# Interface replacements in a minibinder against a DUF4240 protein

The target was a DUF4240 domain-containing protein from Clostridiaceae, possibly a single domain of it. Its largely helical site mixed charged side chains with aromatic and aliphatic surfaces.

Target sequence: MNKDAFWNLIDEVNTKVDRNDQEAVLLATKEKLMELPPSEIAQWDQIKETYRYLANRNHLWAACAATLSHSSTDGFIDFRYWLISQGKEIYLNAIHNPDSLANYDIPKGSANFERYGWIASEAYEAKTGRDLFREKKEYPLEEQVERSIREELHLTPDIPSDWEYSQLPEIVPKLYRKYNSEELESSGMELQQ

Starting 63-residue binder: SKRELYEEVRPIKEEEGGSFDELMDILIEKFPDEDMRIVYRIAELLFDREDGYELDVEDFLDK

Computed backbone of the complex, before any changes:
Amino acid sequence: MNKDAFWNLIDEVNTKVDRNDQEAVLLATKEKLMELPPSEIAQWDQIKETYRYLANRNHLWAACAATLSHSSTDGFIDFRYWLISQGKEIYLNAIHNPDSLANYDIPKGSANFERYGWIASEAYEAKTGRDLFREKKEYPLEEQVERSIREELHLTPDIPSDWEYSQLPEIVPKLYRKYNSEELESSGMELQQ
Amino acid sequence: SKRELYEEVRPIKEEEGGSFDELMDILIEKFPDEDMRIVYRIAELLFDREDGYELDVEDFLDK
């Protein structure tokens, strides 16, 4: 299992089902994972966790806050699982420019996908009768796989961790306007022009 | 309860856990009867903000 096979699985699911239909995404993803050997299911999950961990960026948290209207630690974890489920293009664009999420059809309040975080565990248990959480360390990622992911992302310096909600129009202007336009119109300040 | 489990895990992370994976090895052994999805999410919450930023976890604990 490598980063290319990881994204090919996700992108193939998104060609067959609507990425906004999370039940359909889960069913199709589980079916694809069930075709893999147990070792590759475990490695797919570890790549997913690598992309989730590397998406822990203050700028992306601000995008989460603008898109979901909240920014709890739990909510941002579920937002990053959602982001991964959207496929390689959306993930990479959001990593490099979180405001780019405004360019996609994301229904208000929909950018959270907790169950995506557990889908490999479900597939692993269905195939083996065993608990992935207890066994995935038996199938470690090769060092070159993690290195290739970090090289692909080529992360730039992040924004400060202490951003406030009042700064969202400056940090993620397109997302803020897209999901908060009714509030802006009610205030009568930024949209009268 | 999730709150009780969170308060049990938090000091373990501070005193015994090094990396995320090292913490999970400890937690798997100490909580064999707990739902590993809940245990795993607690570990995720504790590692998501490491630099003195206060965790906002009340919505998770109230689910």

All structures and binding effects came from computation rather than experiment. Each mutant carried replacements in the binder and was compared with the baseline, the best design up to that point.

## 1. M36L and L45I

M36L with L45I left predicted binding essentially unchanged, and the baseline was kept. Leu36 lay against target Phe133 and Arg134 as methionine had. Also in helix 3, Ile45 still touched target Thr73 but no longer reached Asp74 or Ile77.

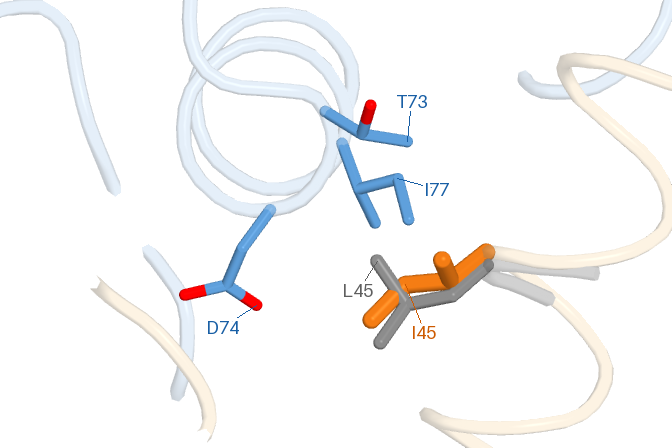
L45I is shown with target Thr73, Asp74 and Ile77, with the old side chain gray, the new one orange and target residues blue. Each close-up shows one of several predicted models, with close polar atoms joined by dashes; the text follows the consensus of the predictions, so the two can differ.

## 2. R49F and D56A

R49F with D56A was predicted to weaken binding greatly. Arg49 in helix 3 had rested on target Trp61, while loop residue Asp56 had touched target Ser72 and hydrogen-bonded to Thr73. Neither new residue held a lasting contact, suggesting that this end of the interface had loosened.

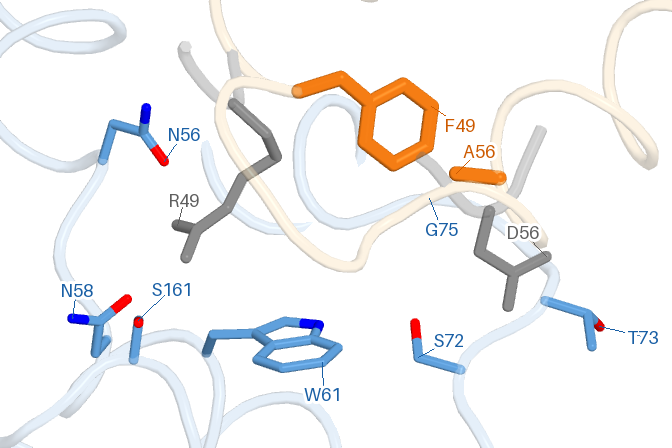
R49F and D56A are shown with target Trp61, Ser72 and Thr73.

## 3. L45I and D56A

Pairing L45I with D56A gave a predicted loss. Ile45 again reached only target Thr73, and Ala56 touched that residue without the former hydrogen bonds. Because L45I had been tolerated in mutant 1, D56A was the likelier cause.

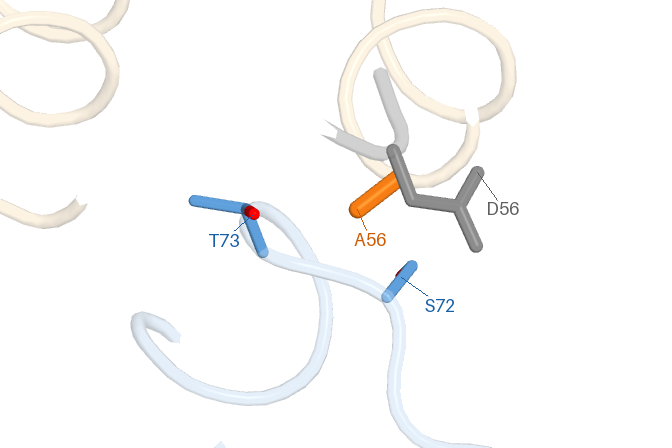
D56A is shown with target Ser72 and Thr73.

## 4. L45K and D48M

The L45K/D48M mutant was predicted to bind far more weakly. Lys45 exchanged leucine's packing for a salt bridge to target Asp74. Nearby in helix 3, Met48 lost aspartate's salt bridges to target Arg52 and Arg80 and its hydrogen bonds to Asn56. The new ion pair apparently could not compensate.

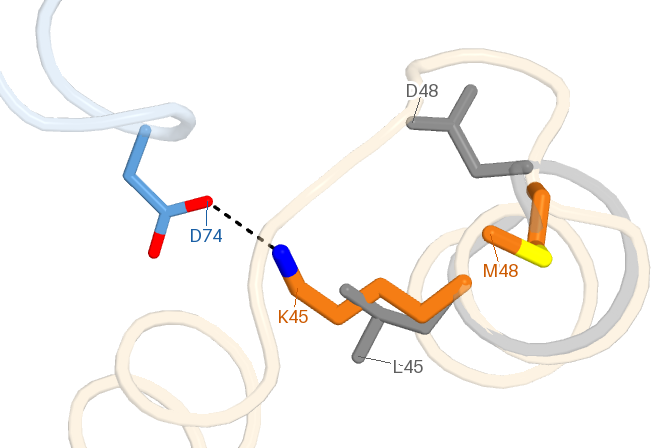
D48M and L45K are shown with target Asp74, with the old binder overlaid on the new pose.

## 5. I28V and F60W

I28V with F60W was predicted to strengthen binding, and both entered the baseline. Val28 in helix 2 preserved the contacts with target Arg134, which gained hydrogen bonds to the backbone of binder Phe31 and Glu34. Trp60 in helix 4 lay against target Asp74, as phenylalanine had. Better backbone coordination of the arginine may have helped, although neither replacement was tested alone.

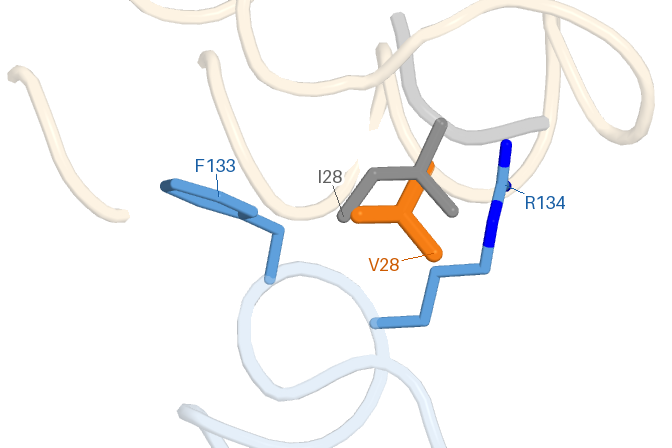
I28V is shown with target Phe133 and Arg134.

## 6. E29D and D56A

A predicted loss followed E29D with D56A. Position 29 in helix 2 only grazed target Lys137 with either side chain. Ala56 stayed against target Thr73 but could not form aspartate's side-chain hydrogen bonds, which probably mattered more.

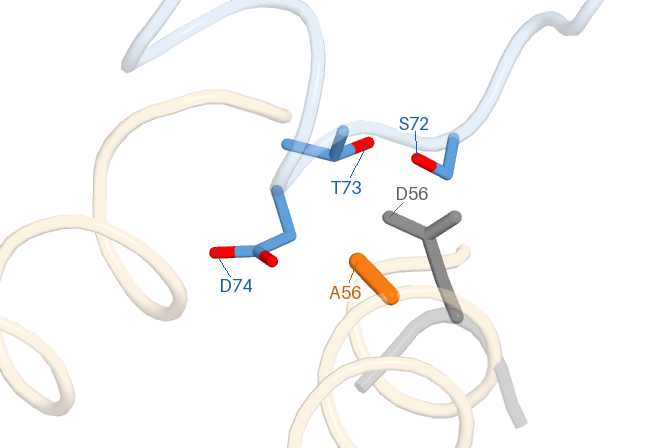
D56A is shown with target Ser72, Thr73 and Asp74.

## 7. R49F and W60F

R49F with the reversion W60F was predicted to weaken binding. Phe49 extended arginine's contact with target Trp61 to Thr73, Phe76 and Ile77, and Phe60 remained on target Asp74. However, binder Asp56 lost its hydrogen bonds to target Thr73. That loss, or the removal of tryptophan, may have outweighed the added packing.

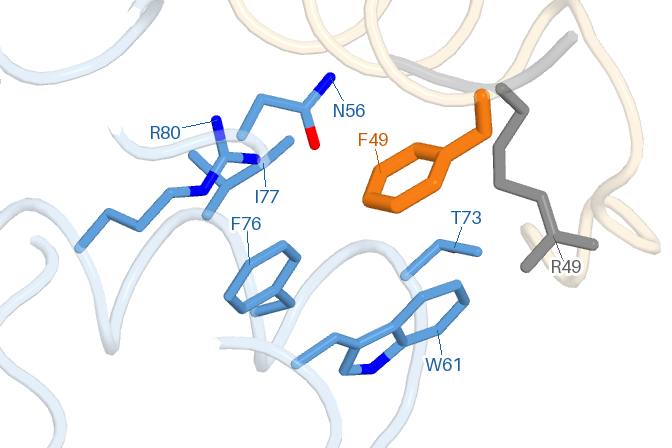
R49F is shown with target Trp61, Thr73, Phe76 and Ile77.

## 8. V28Y and Y40N

V28Y with Y40N produced a large predicted loss. Tyr40 in helix 3 had hydrogen-bonded to target Glu49 and lain against Trp118 and Phe133, whereas the smaller Asn40 reached only Phe133. Tyr28 added contacts with target Phe133, but the following binder loop lost its hydrogen bonds to target Arg134, perhaps displaced by the bulkier ring.

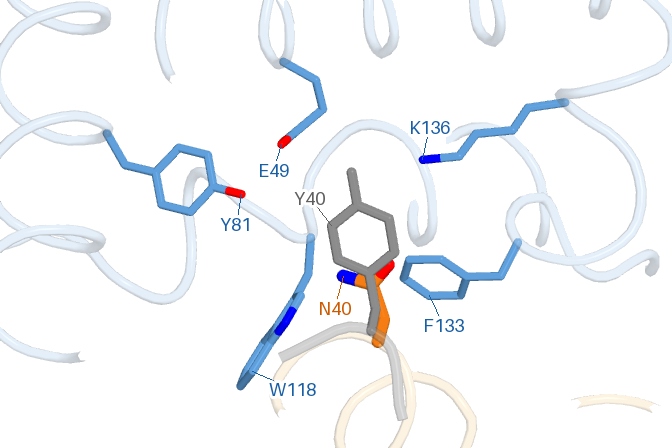
Y40N is shown with target Glu49, Trp118 and Phe133.

## 9. E29F, D33L, R41I and L45Y

Together, E29F, D33L, R41I and L45Y were predicted to weaken binding sharply. The binder adopted a different pose, with the formerly peripheral positions 29 and 33 on target Asn56 and Leu54, respectively. Ile41 in helix 3 lacked arginine's salt bridges to target Asp74 and Asp78, and Tyr45 moved to target Lys137. Exchanging charges for hydrophobic groups plausibly removed interactions that had oriented the binder.

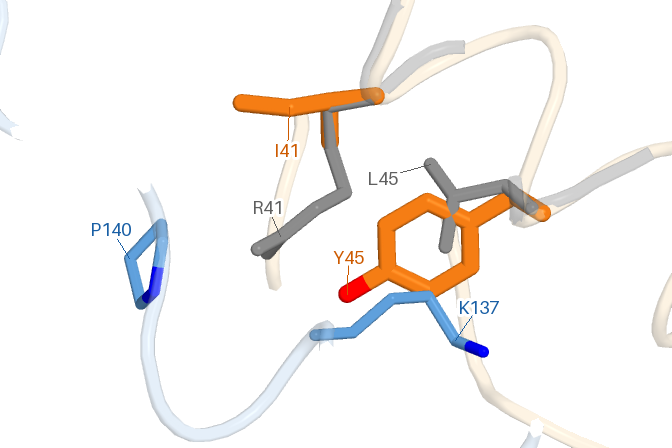
R41I and L45Y are shown with target Lys137 and Pro140, with the old binder overlaid on the new pose.

## 10. P32D and W60H

The P32D/W60H mutant was predicted to bind much more weakly. Asp32 and its loop neighbour Glu34 lost backbone hydrogen bonds to target Arg134, while His60 kept contact with target Asp74 and added Thr73. Proline restricts backbone motion and may have held the loop in shape.

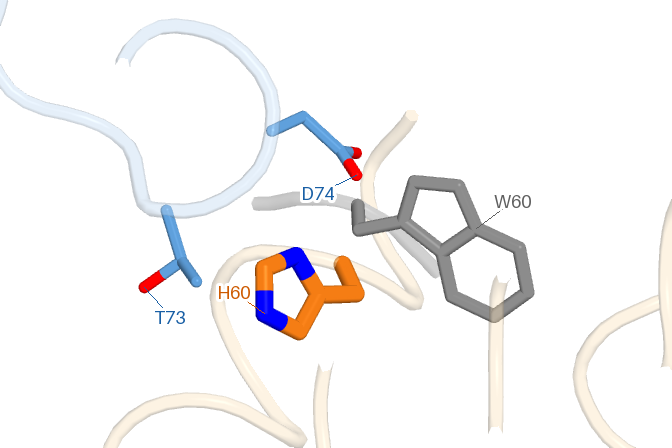
W60H is shown with target Thr73 and Asp74, with the old binder overlaid on the new pose.

## 11. L45I and R49F

Combining L45I and R49F led to a predicted loss. Phe49 again covered the patch around target Trp61 and Phe76, but Ile45 only brushed target Thr73 and Ile77. Binder Lys63 also lost salt bridges to target Asp78 and Glu114. Although tolerated in mutant 1, β-branched isoleucine seemed to fit less well beside Phe49.

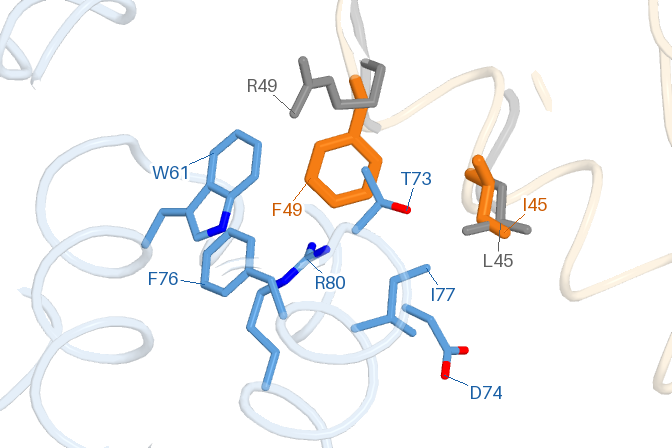
R49F and L45I are shown with target Trp61, Thr73, Phe76 and Ile77.

## 12. D48N and D56E

D48N with D56E was predicted to weaken binding substantially. Glu56 preserved the hydrogen bonds to target Thr73. Asn48 hydrogen-bonded to target Asn56 but gave up the salt bridges to Arg52 and Arg80. As asparagine resembles aspartate in size, this result and mutant 4 suggested a need for negative charge at position 48.

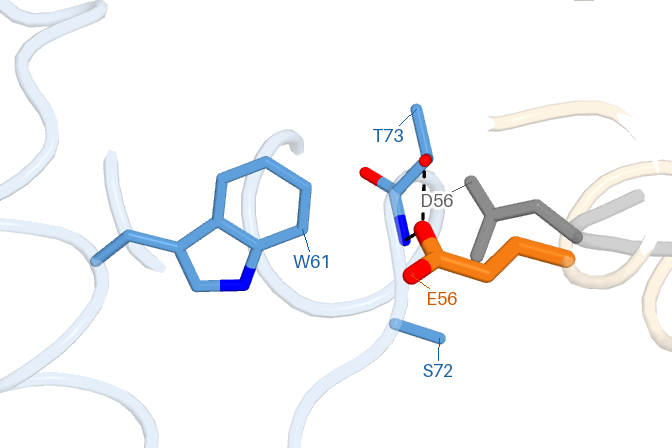
D56E is shown with target Trp61, Ser72 and Thr73.

## 13. M36E and E44L

A large predicted loss accompanied M36E with E44L. Glu36 formed a salt bridge to target Arg134, but left Phe133 and approached the like-charged Asp131. In helix 3, Leu44 made only glancing contacts where glutamate had paired with target Arg52 and hydrogen-bonded to Tyr81. Either change could have been costly.

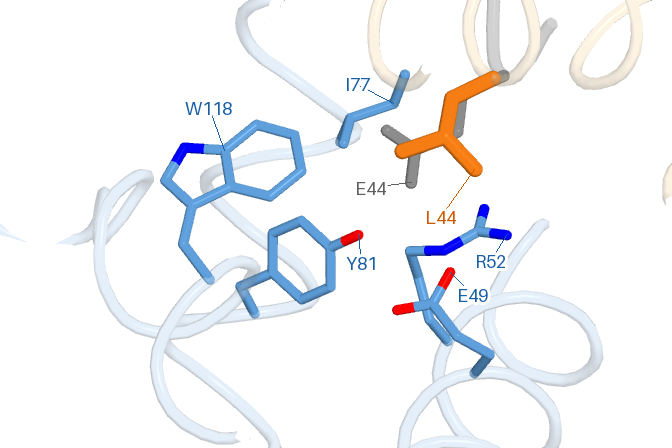
E44L is shown with target Glu49, Arg52, Ile77 and Tyr81.

## 14. R41N and E44L

The R41N/E44L mutant was predicted to bind far more weakly. Asn41 touched target Trp118 instead of bridging Asp74 and Asp78, and Leu44 retained only target Ile77. The middle of helix 3 thus lost polar interactions that probably suited this charged surface.

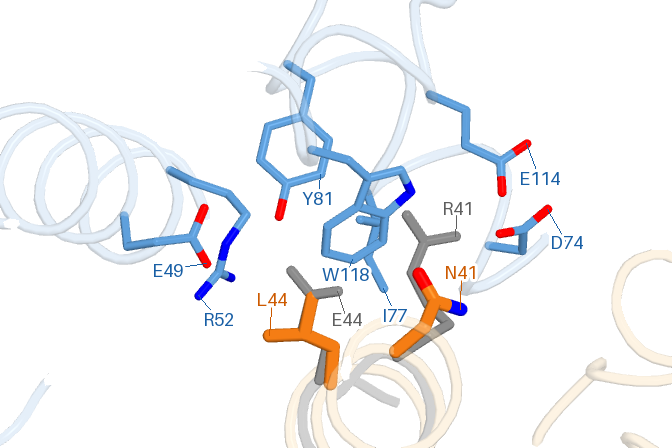
E44L and R41N are shown with target Arg52, Asp74, Ile77, Tyr81 and Trp118.

## 15. D25V, E34R, M36I and E44I

D25V, E34R, M36I and E44I together gave a predicted loss. Arg34 kept the backbone hydrogen bond to target Arg134, and Ile36 packed as methionine had. The cost more likely arose from Val25 in helix 2, which left target Lys137, or Ile44, which lacked the polar bonds to target Arg52 and Tyr81.

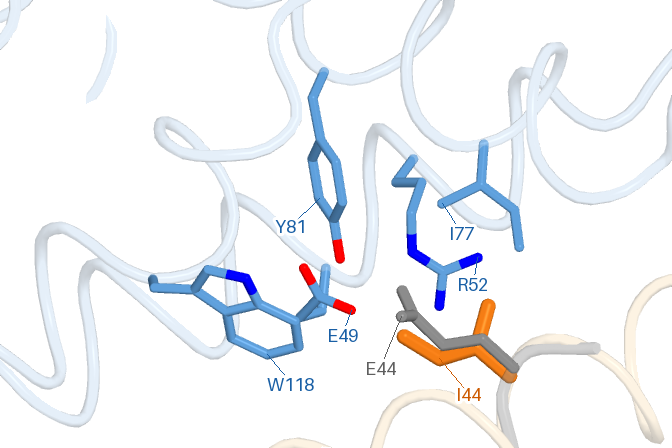
E44I is shown with target Arg52, Ile77 and Tyr81.

## 16. S19T, E44Q, R49F and G52M

The mutant carrying S19T, E44Q, R49F and G52M was predicted to bind more tightly and became the baseline. Gln44 gave up the salt bridge to target Arg52, but kept the Tyr81 hydrogen bond and replaced a like-charge approach to Glu49 with another hydrogen bond. Phe49 covered target Trp61, Thr73, Phe76 and Ile77. Loop residue Met52 joined it on Trp61 and Thr73, where glycine had made no lasting contact. Loop position 19 remained outside the interface.

Phe49 had previously appeared only in predicted losses, so any benefit from it may have depended on its neighbours. No single replacement could be credited.

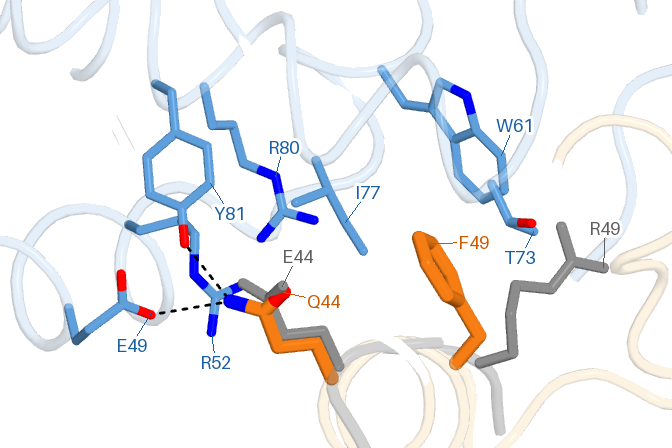
E44Q and R49F are shown with target Glu49, Arg52, Trp61, Ile77 and Tyr81.

## 17. R37M, Y40F, M52W and E54R

R37M, Y40F, M52W and E54R were jointly predicted to weaken binding greatly. Met37 in helix 3 still lay against target Trp118 and Phe133, and loop position 54 remained unengaged. Phe40 kept its packing but, lacking a hydroxyl, lost hydrogen bonds to target Glu49 and Lys136. Trp52 lost methionine's contacts with target Trp61 and Thr73. The changes at positions 40 and 52 were therefore the likelier causes.

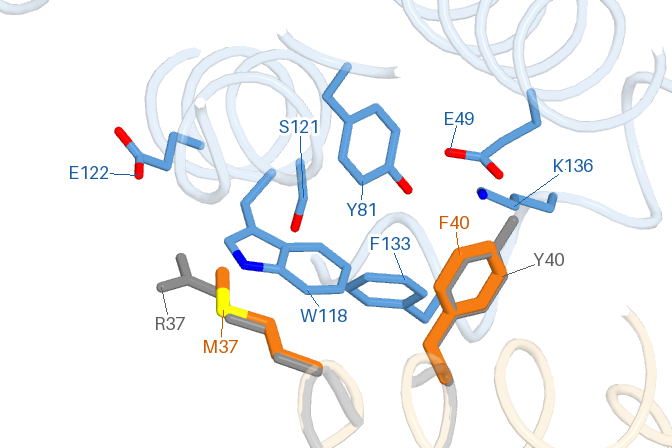
Y40F and R37M are shown with target Glu49, Trp118, Phe133 and Lys136.

## Final design and target preferences

Mutant 16 was the best design overall. It carried S19T, I28V, E44Q, R49F, G52M and F60W, and was predicted to bind far more tightly than the starting binder.

Final sequence: SKRELYEEVRPIKEEEGGTFDELMDILVEKFPDEDMRIVYRIAQLLFDFEDMYELDVEDWLDK

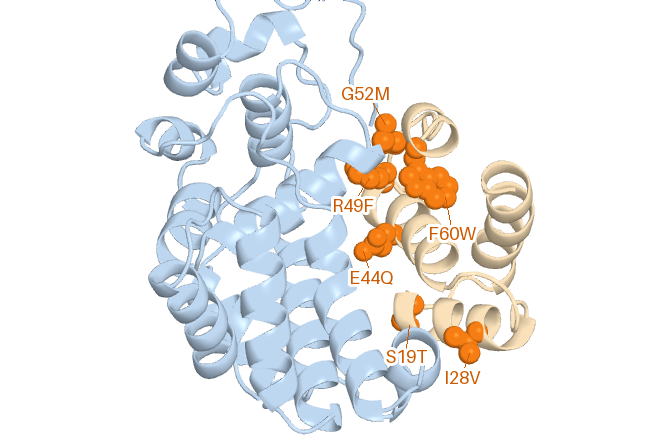
The final complex is shown with the target pale blue, the binder pale orange and side chains that differ from the start as orange spheres.

Because replacements were always combined, preferences at single positions remained inferences. The predictions favored an interface carried by binder helix 3, with positive Arg41 facing target Asp74 and Asp78, and negative Asp48 facing target Arg52 and Arg80. They also favored tyrosine's ring and hydroxyl at binder position 40, a hydrogen-bonding residue such as glutamine at 44, and nonpolar side chains at 36 and 45, with leucine the safer choice at 45.

At the edges, the favored design placed Phe49 and Met52 together on target Trp61, Asp56 beside target Thr73, and Trp60 on target Asp74. Val28 and the Pro32 loop offered their backbone to target Arg134. The combinations to avoid, by prediction, were those that removed the charge at binder position 41 or 48, made 44 aliphatic, or replaced Tyr40, Pro32 or Asp56.